Biochemist: The target is an IS5 family transposase from Enterobacteriaceae, possibly just one domain: KSVNVSFKTSTRGEIAHLVIDSTGLKVFGEGERKVRKHGKERRRIWRKLHLAVDSNTHEVVCADLSLNNVTDSEAFPGLIRQTHRKIRAAAADGACDTRLCHDELRRKKISALIPPRKGAGYWPGEYADRNRAVANQRL

The starting binder is a nanobody: QLQLVESGGGLVQAGGSLRLSCTASGSPNLMGWFRQGPGKEREFVAVIDWSGGSTYYVDSVKGRFTISRDNAKNTLYLQMNSLKSEDTAVYYCAAFVLRGNFQIYWGKGTRVTVSS

Modelled complex:
């Protein structure tokens, strides 16, 4: 349950370095205003704003305004798919150190620049780059 | 550190027009307008991709409000037409900067009152 927004950029080619991050916003959308029902106030809904930015041009490539119960890792694959451009590398914080995010990046042949979470273990399968990052943290 | 200076609020009759301005001291990735009506939480109004110029609006203002920017003056605008009493609010300029970390900067707000 998110509203995905794709931005028209002045650049058209491959994105060398895409950065994805989020921040919380206490806002209501038009259809999510407070509604009084049977004399009781409905629970307020607030959102996260996720941005995908080309770090070289500083252009916003896409954004996702989601409910606050959508995790960063759950929003990440949609942001990647919505760019509709080739991406060389994608960076995000450790909240996106999940199989879901790494699988999406691997499927699209995008280099993952995601720090492993504290206490991260190795994953069996095709996660060599991610597991190398885990090994480097342990040094 | 990004500074935002808003102007243009005031009292206007329903059906009238008003133009808000917001001057930024730097170049954000995204800028927008939010508003907070009496007794309400702050709500989204419109955003613009600062470099690319693409815009998005909450449904209640589509066709009546136009967000724009002048990159040479580093100034964000909100042209508000066909104003209604429900548009009465304090309007806040916001800037979103994702360079390293994600930072949000808010203006102090400018009051718009729409009288019947």
């Amino acid at each position: 349950k998110s509203v995905n927004v794709s931005f028209k950029t002045s650049t058209r080619g491959e994105i060398a370095h895409l950065v994805i991050d989020s921040t919380g916003l206490k806002v209501f959308g038009e259809g999510e205003r407070k509604v009084r029902k049977h004399g009781k106030e409905r629970r307020r809904i607030w959102r996260k704003l996720h941005l995908a930015v080309d770090s070289n041009t500083h252009e916003v490539v896409c954004a996702d305004l989601s409910l606050n119960n959508v995790t960063d890792s759950e929003a990440f694959p949609g942001l990647i798919r919505q760019t509709h451009r080739k991406i060389r590398a994608a960076a995000a914080d450790g909240a996106c150190d999940t199989r879901l995010c790494h699988d999406e990046l691997r499927r699209k042949k995008i280099s993952a620049l995601i720090p492993p979470r504290k206490g991260a273990g190795y994953w069996p399968g095709e996660y060599a780059d991610r597991n190398r990052a885990v090994a480097n943290q342990r040094l | 550190q990004l500074q935002l200076v808003e102007s243009g609020g005031g009292l206007v009759q329903a059906g009238g027009s008003l133009r808000l301005s917001c001057t930024a001291s730097g170049s954000p990735n995204l800028m927008g307008w939010f508003r907070q009506g009496p007794g309400k939480e702050r709500e989204f109004v419109a955003v613009i991709d600062w470099s690319g110029g693409s815009t998005y609006y909450v449904d209640s203002v589509k066709g009546r409000f136009t967000i724009s920017r002048d990159n040479a003056k580093n100034t964000l605008y909100l042209q508000m037409n066909s104003l209604k009493s429900e548009d009465t609010a304090v309007y806040y300029c916001a800037a979103f900067v994702l360079r390293g970390n994600f930072q949000i900067y808010w203006g102090k707000g400018t009051r718009v009152t729409v009288s019947s």

Where do they meet?

Structural biologist: On target strands carrying Val5, Val19, Asp21, Thr23, Leu49, Leu51 and Val53, and loops carrying Phe7, Leu25, His58 and Val60. Numbering is sequential along each chain, with no antibody scheme. Every structure and binding outcome here comes from computation rather than experiment.

Biochemist: The first trial swaps binder tyrosine 56 to lysine. Would that variant bind less well than the start?

Structural biologist: Yes, far less well, by prediction. Tyr56 rests against target Val5, whereas the lysine variant cannot be placed reliably. A flexible, charged chain probably makes a poor partner for valine. The start remains the running best.

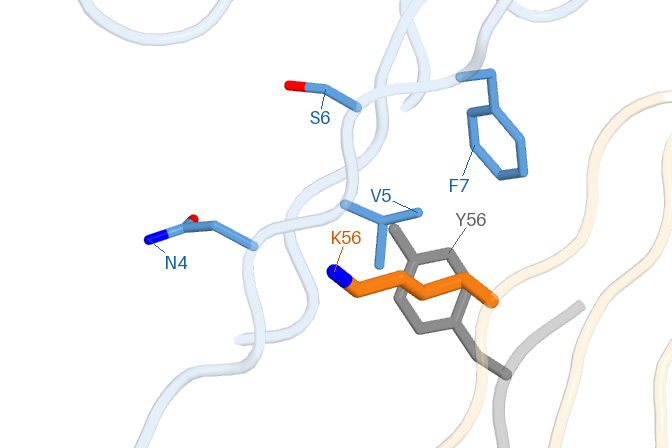
Tyrosine 56 to lysine near target Val5 and Phe7, with the old side chain gray, the new one orange and target residues blue. Here and below, any dashes link polar atoms that lie close in one sampled model; only those that persist from model to model count as bonds in the text.

Biochemist: If we swapped phenylalanine 102 to valine, would the binder lose grip?

Structural biologist: Yes, its predicted grip loosens, so Phe102 stays. The ring touches target Asp21, Ser22, Thr23, Leu49 and Leu51. Valine adds a backbone hydrogen bond to Asp21 but loses Leu49, and may be too short to fill the space.

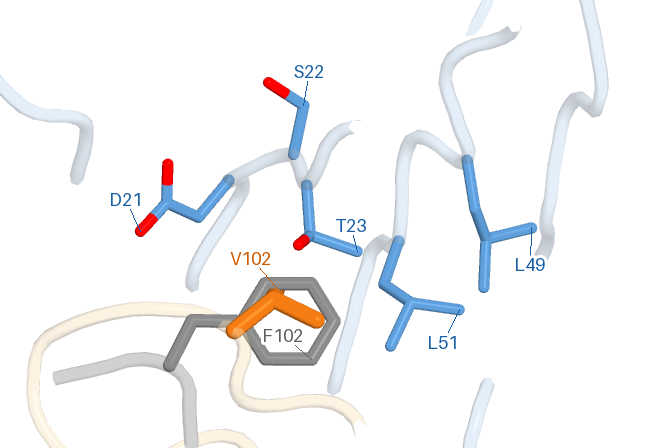
Phenylalanine 102 to valine, with target Asp21, Leu49 and Leu51.

Biochemist: Can I order aspartate 49 to glutamate without worrying about losing binding?

Structural biologist: No, predicted binding drops, and the swap is set aside. Binder Asp49 lies against target Phe7 and Val60. With the longer acid, no dependable arrangement emerges, so contacts cannot tell us why.

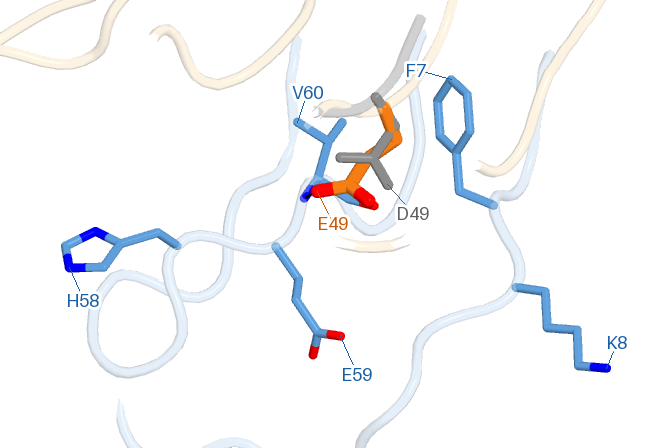
Aspartate 49 to glutamate, with target Phe7 and Val60.

Biochemist: Would phenylalanine 102 to leucine bind less well than the running best?

Structural biologist: No, it is predicted to bind better, and becomes the running best. Like valine, leucine gives up target Leu49, keeps Asp21, Ser22, Thr23 and Leu51, and bonds to Asp21 through its backbone. Since their partners match, leucine's advantage may lie in its reach and shape.

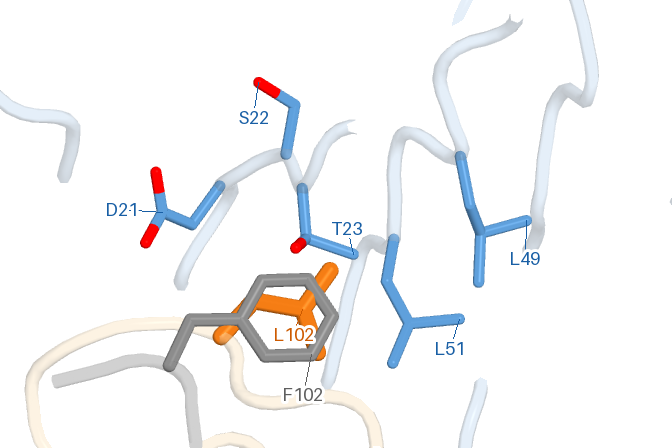
Phenylalanine 102 to leucine, with target Asp21, Thr23 and Leu51.

Biochemist: Would changing leucine 102 to arginine loosen the grip?

Structural biologist: Yes, severely in the model, so leucine stays. Its contacts with target Asp21 through Thr23 and Leu51 give way to an uncertain placement. Arginine might seem a good partner for Asp21, but its long, charged side chain probably fits badly beside Leu51.

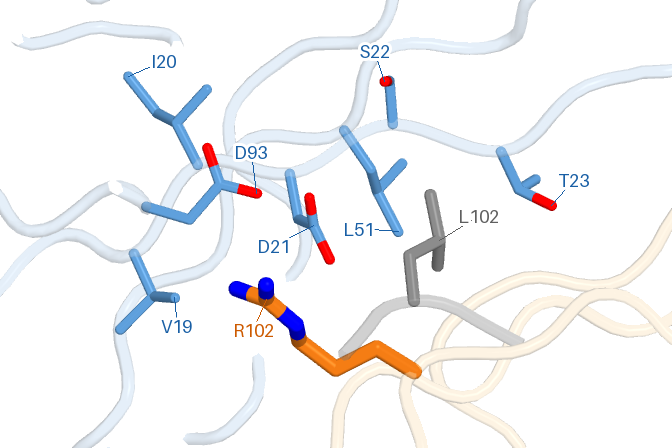
Leucine 102 to arginine, laid onto the earlier design's pose, with target Asp21, Leu51 and Asp93.

Biochemist: With Leu102 in place, can I safely order aspartate 49 to glutamate?

Structural biologist: Yes, binding is now expected to improve, and Glu49 joins the running best. It keeps target Phe7 and Val60 and adds a hydrogen bond to the Val60 backbone, plausibly through its extra length. The same swap hurt alongside binder Phe102, so background matters, though the contacts don't show how.

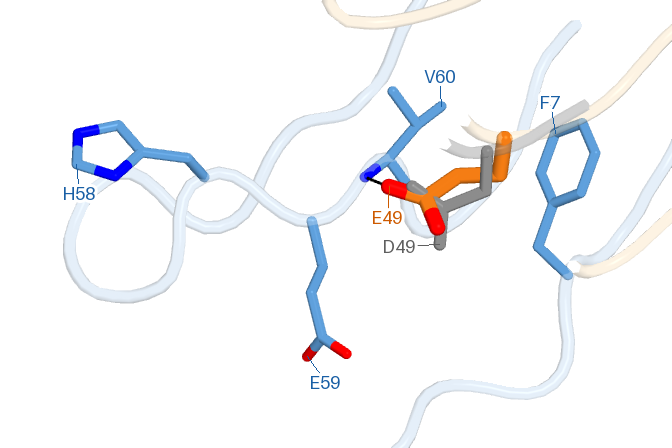
Aspartate 49 to glutamate, with target Phe7, Glu59 and Val60.

Biochemist: Would leucine 102 to threonine bind less well than the running best?

Structural biologist: Yes, the predicted loss is large, and we keep leucine. Where leucine meets target Asp21 through Thr23 and Leu51, threonine yields no trustworthy complex. It is short and branched like valine, and its hydroxyl may be a further liability near Leu51.

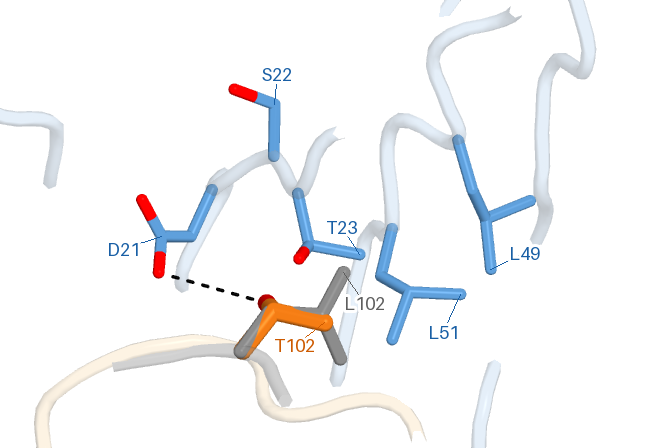
Leucine 102 to threonine, with target Asp21, Thr23 and Leu51.

Biochemist: If the asparagine 29 to serine variant were made, would it lose grip?

Structural biologist: Yes, its modelled grip loosens greatly, so Asn29 stays. Asparagine only grazes target Val53, His58 and Val60, and serine just Val60. Elsewhere, binder Arg42 gains target Val27, while binder Glu49 loses its bond to the Val60 backbone. That indirect loss may contribute.

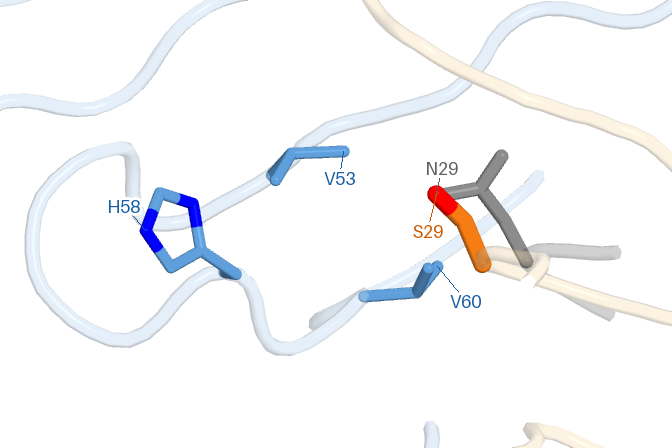
Asparagine 29 to serine, with target Val53, His58 and Val60.

Biochemist: Can I order asparagine 101 to histidine without risking binding?

Structural biologist: Yes, predicted binding holds about steady. Either residue merely brushes target Asp21, so little seems to depend on it. The running best keeps Asn101.

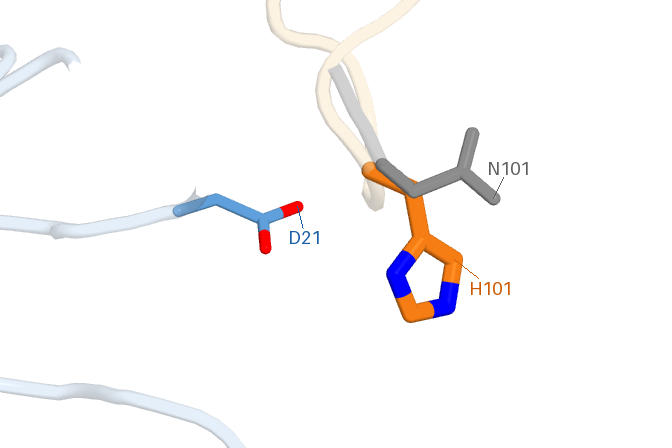
Asparagine 101 to histidine, with target Asp21.

Biochemist: Would serine 54 to isoleucine bind less well?

Structural biologist: Yes, computed binding is weaker, so serine stays. Both touch target Phe7, but isoleucine lacks serine's hydrogen bond to the target Lys8 backbone, a likely cost. Binder Phe34 and Val47 also lose target Leu25 and Phe7, respectively, although binder Arg42 gains a backbone-to-backbone bond with target Phe28.

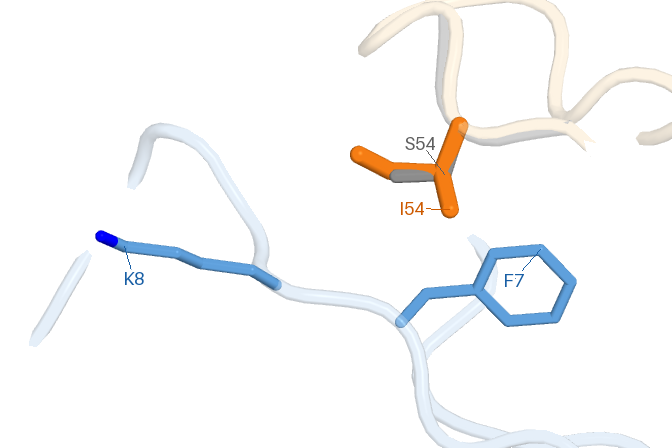
Serine 54 to isoleucine, the old binder laid onto the new pose, with target Phe7 and Lys8.

Biochemist: Would swapping leucine 98 to tryptophan cost grip?

Structural biologist: Yes, the grip is predicted to loosen, and Leu98 remains. Leucine sits against target Val19 and Val53. Tryptophan keeps both and reaches Asp21 and Ser55, but pressing a bulky ring against those polar residues may cost more than it gains.

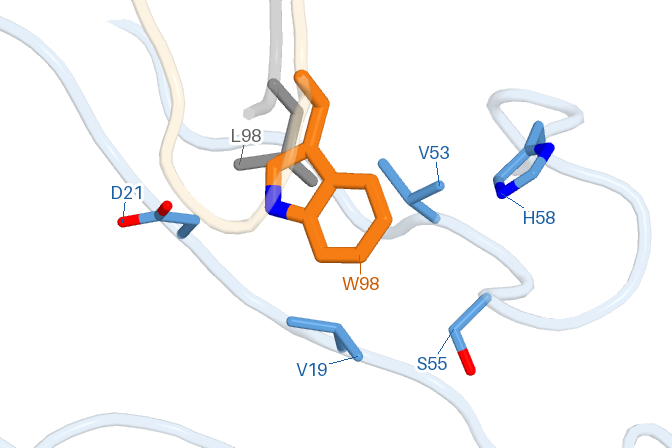
Leucine 98 to tryptophan, with target Val19, Asp21, Val53 and Ser55.

Biochemist: Can I order asparagine 29 to tyrosine without worry?

Structural biologist: No, binding is expected to fall sharply, so we retain asparagine. It lightly touches target Val53, His58 and Val60, while the tyrosine variant finds no convincing placement. There may be too little room for the ring.

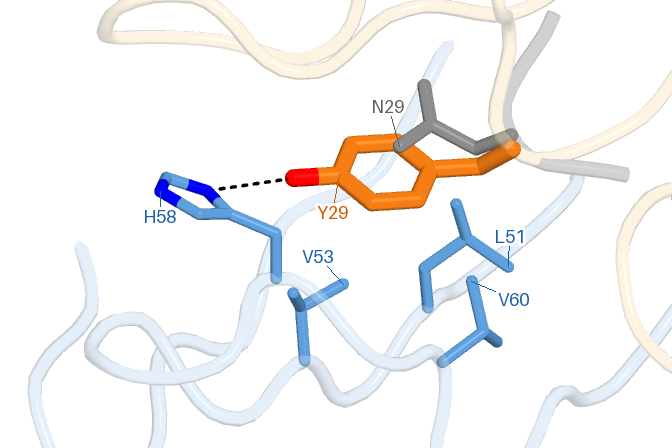
Asparagine 29 to tyrosine, with target Val53, His58 and Val60.

Biochemist: Would isoleucine 104 to glutamine bind less well than the running best?

Structural biologist: No, it binds better in the prediction, and Gln104 is carried forward. Isoleucine leans on target Thr23 and Leu25. Glutamine lies along Leu25 and Lys26 and hydrogen-bonds to Thr23 and the backbones of Gly24 and Lys26. Its amide seems to suit the polar groups along this stretch.

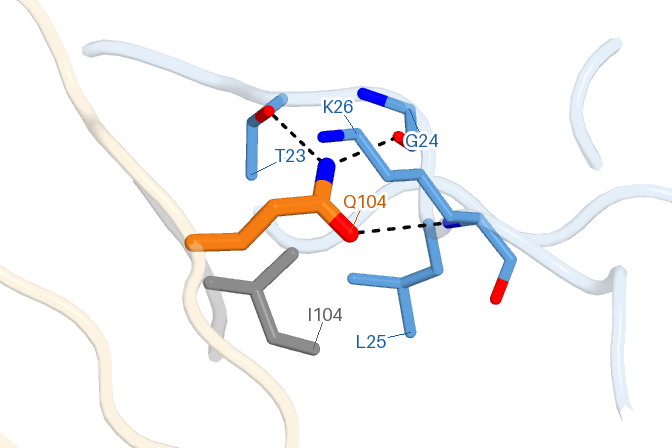
Isoleucine 104 to glutamine, with target Thr23, Gly24, Leu25 and Lys26.

Biochemist: If we changed tyrosine 56 to phenylalanine, would the binder lose grip?

Structural biologist: No, its predicted grip is about the same. Both rings cover target Val3 and Val5, suggesting the hydroxyl is dispensable. Binder Phe44 trades target Leu65 for Val3, and binder Glu49 picks up target Glu59. The running best keeps Tyr56.

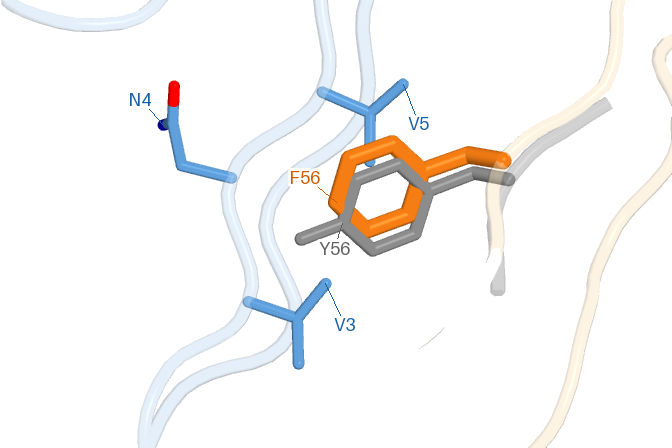
Tyrosine 56 to phenylalanine, with target Val3 and Val5.

Biochemist: Is phenylalanine 96 to histidine safe to order?

Structural biologist: No, predicted binding drops steeply, so Phe96 stays. It nestles against target Leu25 and Leu49, while the histidine variant's position is unresolved. A smaller, more polar ring probably serves those leucines poorly.

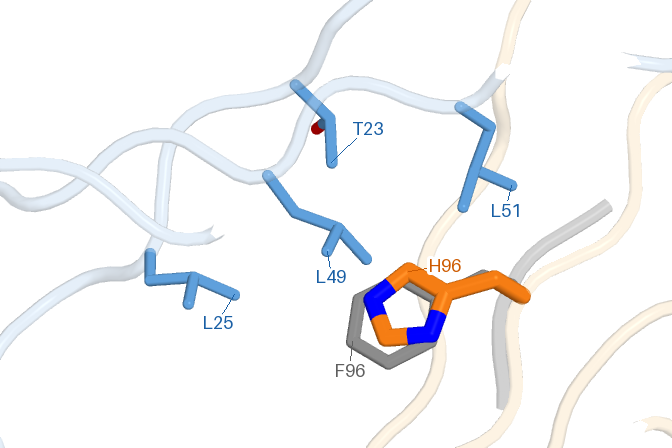
Phenylalanine 96 to histidine, with target Leu25 and Leu49.

Biochemist: Would glutamine 104 to valine bind less well?

Structural biologist: No, about as well by prediction, and Gln104 is retained. Valine touches target Thr23 and Leu25, as isoleucine does, and gives up all of glutamine's hydrogen bonds. Those bonds alone therefore can't explain glutamine's edge over isoleucine.

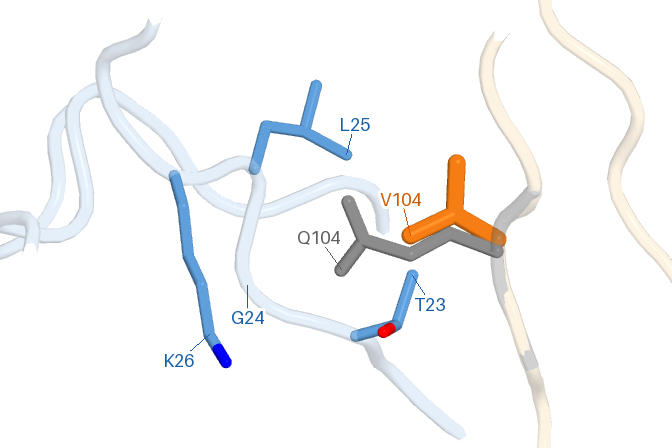
Glutamine 104 to valine, with target Thr23, Gly24, Leu25 and Lys26.

Biochemist: If the glutamate 49 to tyrosine variant were made, would it lose grip?

Structural biologist: Yes, its computed grip is far looser, so Glu49 stays. Tyrosine keeps target Phe7 and Val60 and adds Glu59, but loses the bond to the Val60 backbone. Binder Leu102 gains target Leu49, while binder Gln104 loses its bond to the target Lys26 backbone. The ring may shift how the whole binder sits.

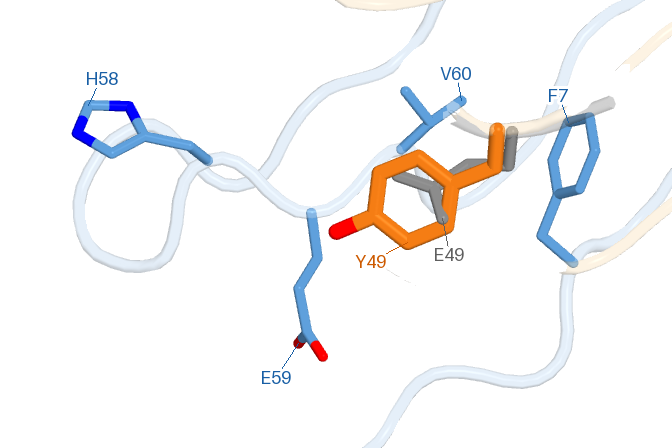
Glutamate 49 to tyrosine, with target Phe7, Glu59 and Val60.

Biochemist: Which design comes out best overall?

Structural biologist: The one combining phenylalanine 102 to leucine, aspartate 49 to glutamate and isoleucine 104 to glutamine. It is predicted to bind far better than the start, with a confidently modelled interface. Its sequence is: QLQLVESGGGLVQAGGSLRLSCTASGSPNLMGWFRQGPGKEREFVAVIEWSGGSTYYVDSVKGRFTISRDNAKNTLYLQMNSLKSEDTAVYYCAAFVLRGNLQQYWGKGTRVTVSS

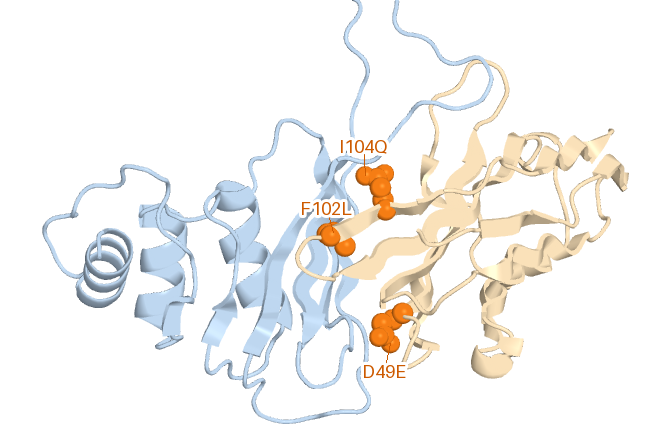
The final complex, with the target pale blue, the binder pale orange and side chains that differ from the start as orange spheres.

Biochemist: So what does this target want from a binder?

Structural biologist: The predictions favor well-fitted nonpolar side chains: binder Leu102 against target Thr23 and Leu51, Leu98 against Val19 and Val53, Phe96 against Leu25 and Leu49, and tyrosine or phenylalanine at 56 over Val3 and Val5.

They also favor polar residues that reach the target's backbone. In the final model, binder Asn29 bonds to His58, Ser54 to Lys8 and Glu49 to Val60, though glutamate helps with Leu102 and hurts with Phe102. Binder position 104 accepts glutamine or valine, and 101 asparagine or histidine.

They argue against lysine at 56, histidine at 96, arginine or short branched residues at 102, serine or tyrosine at 29, and bulky replacements at 49, 54 and 98, even ones that touch more of the target.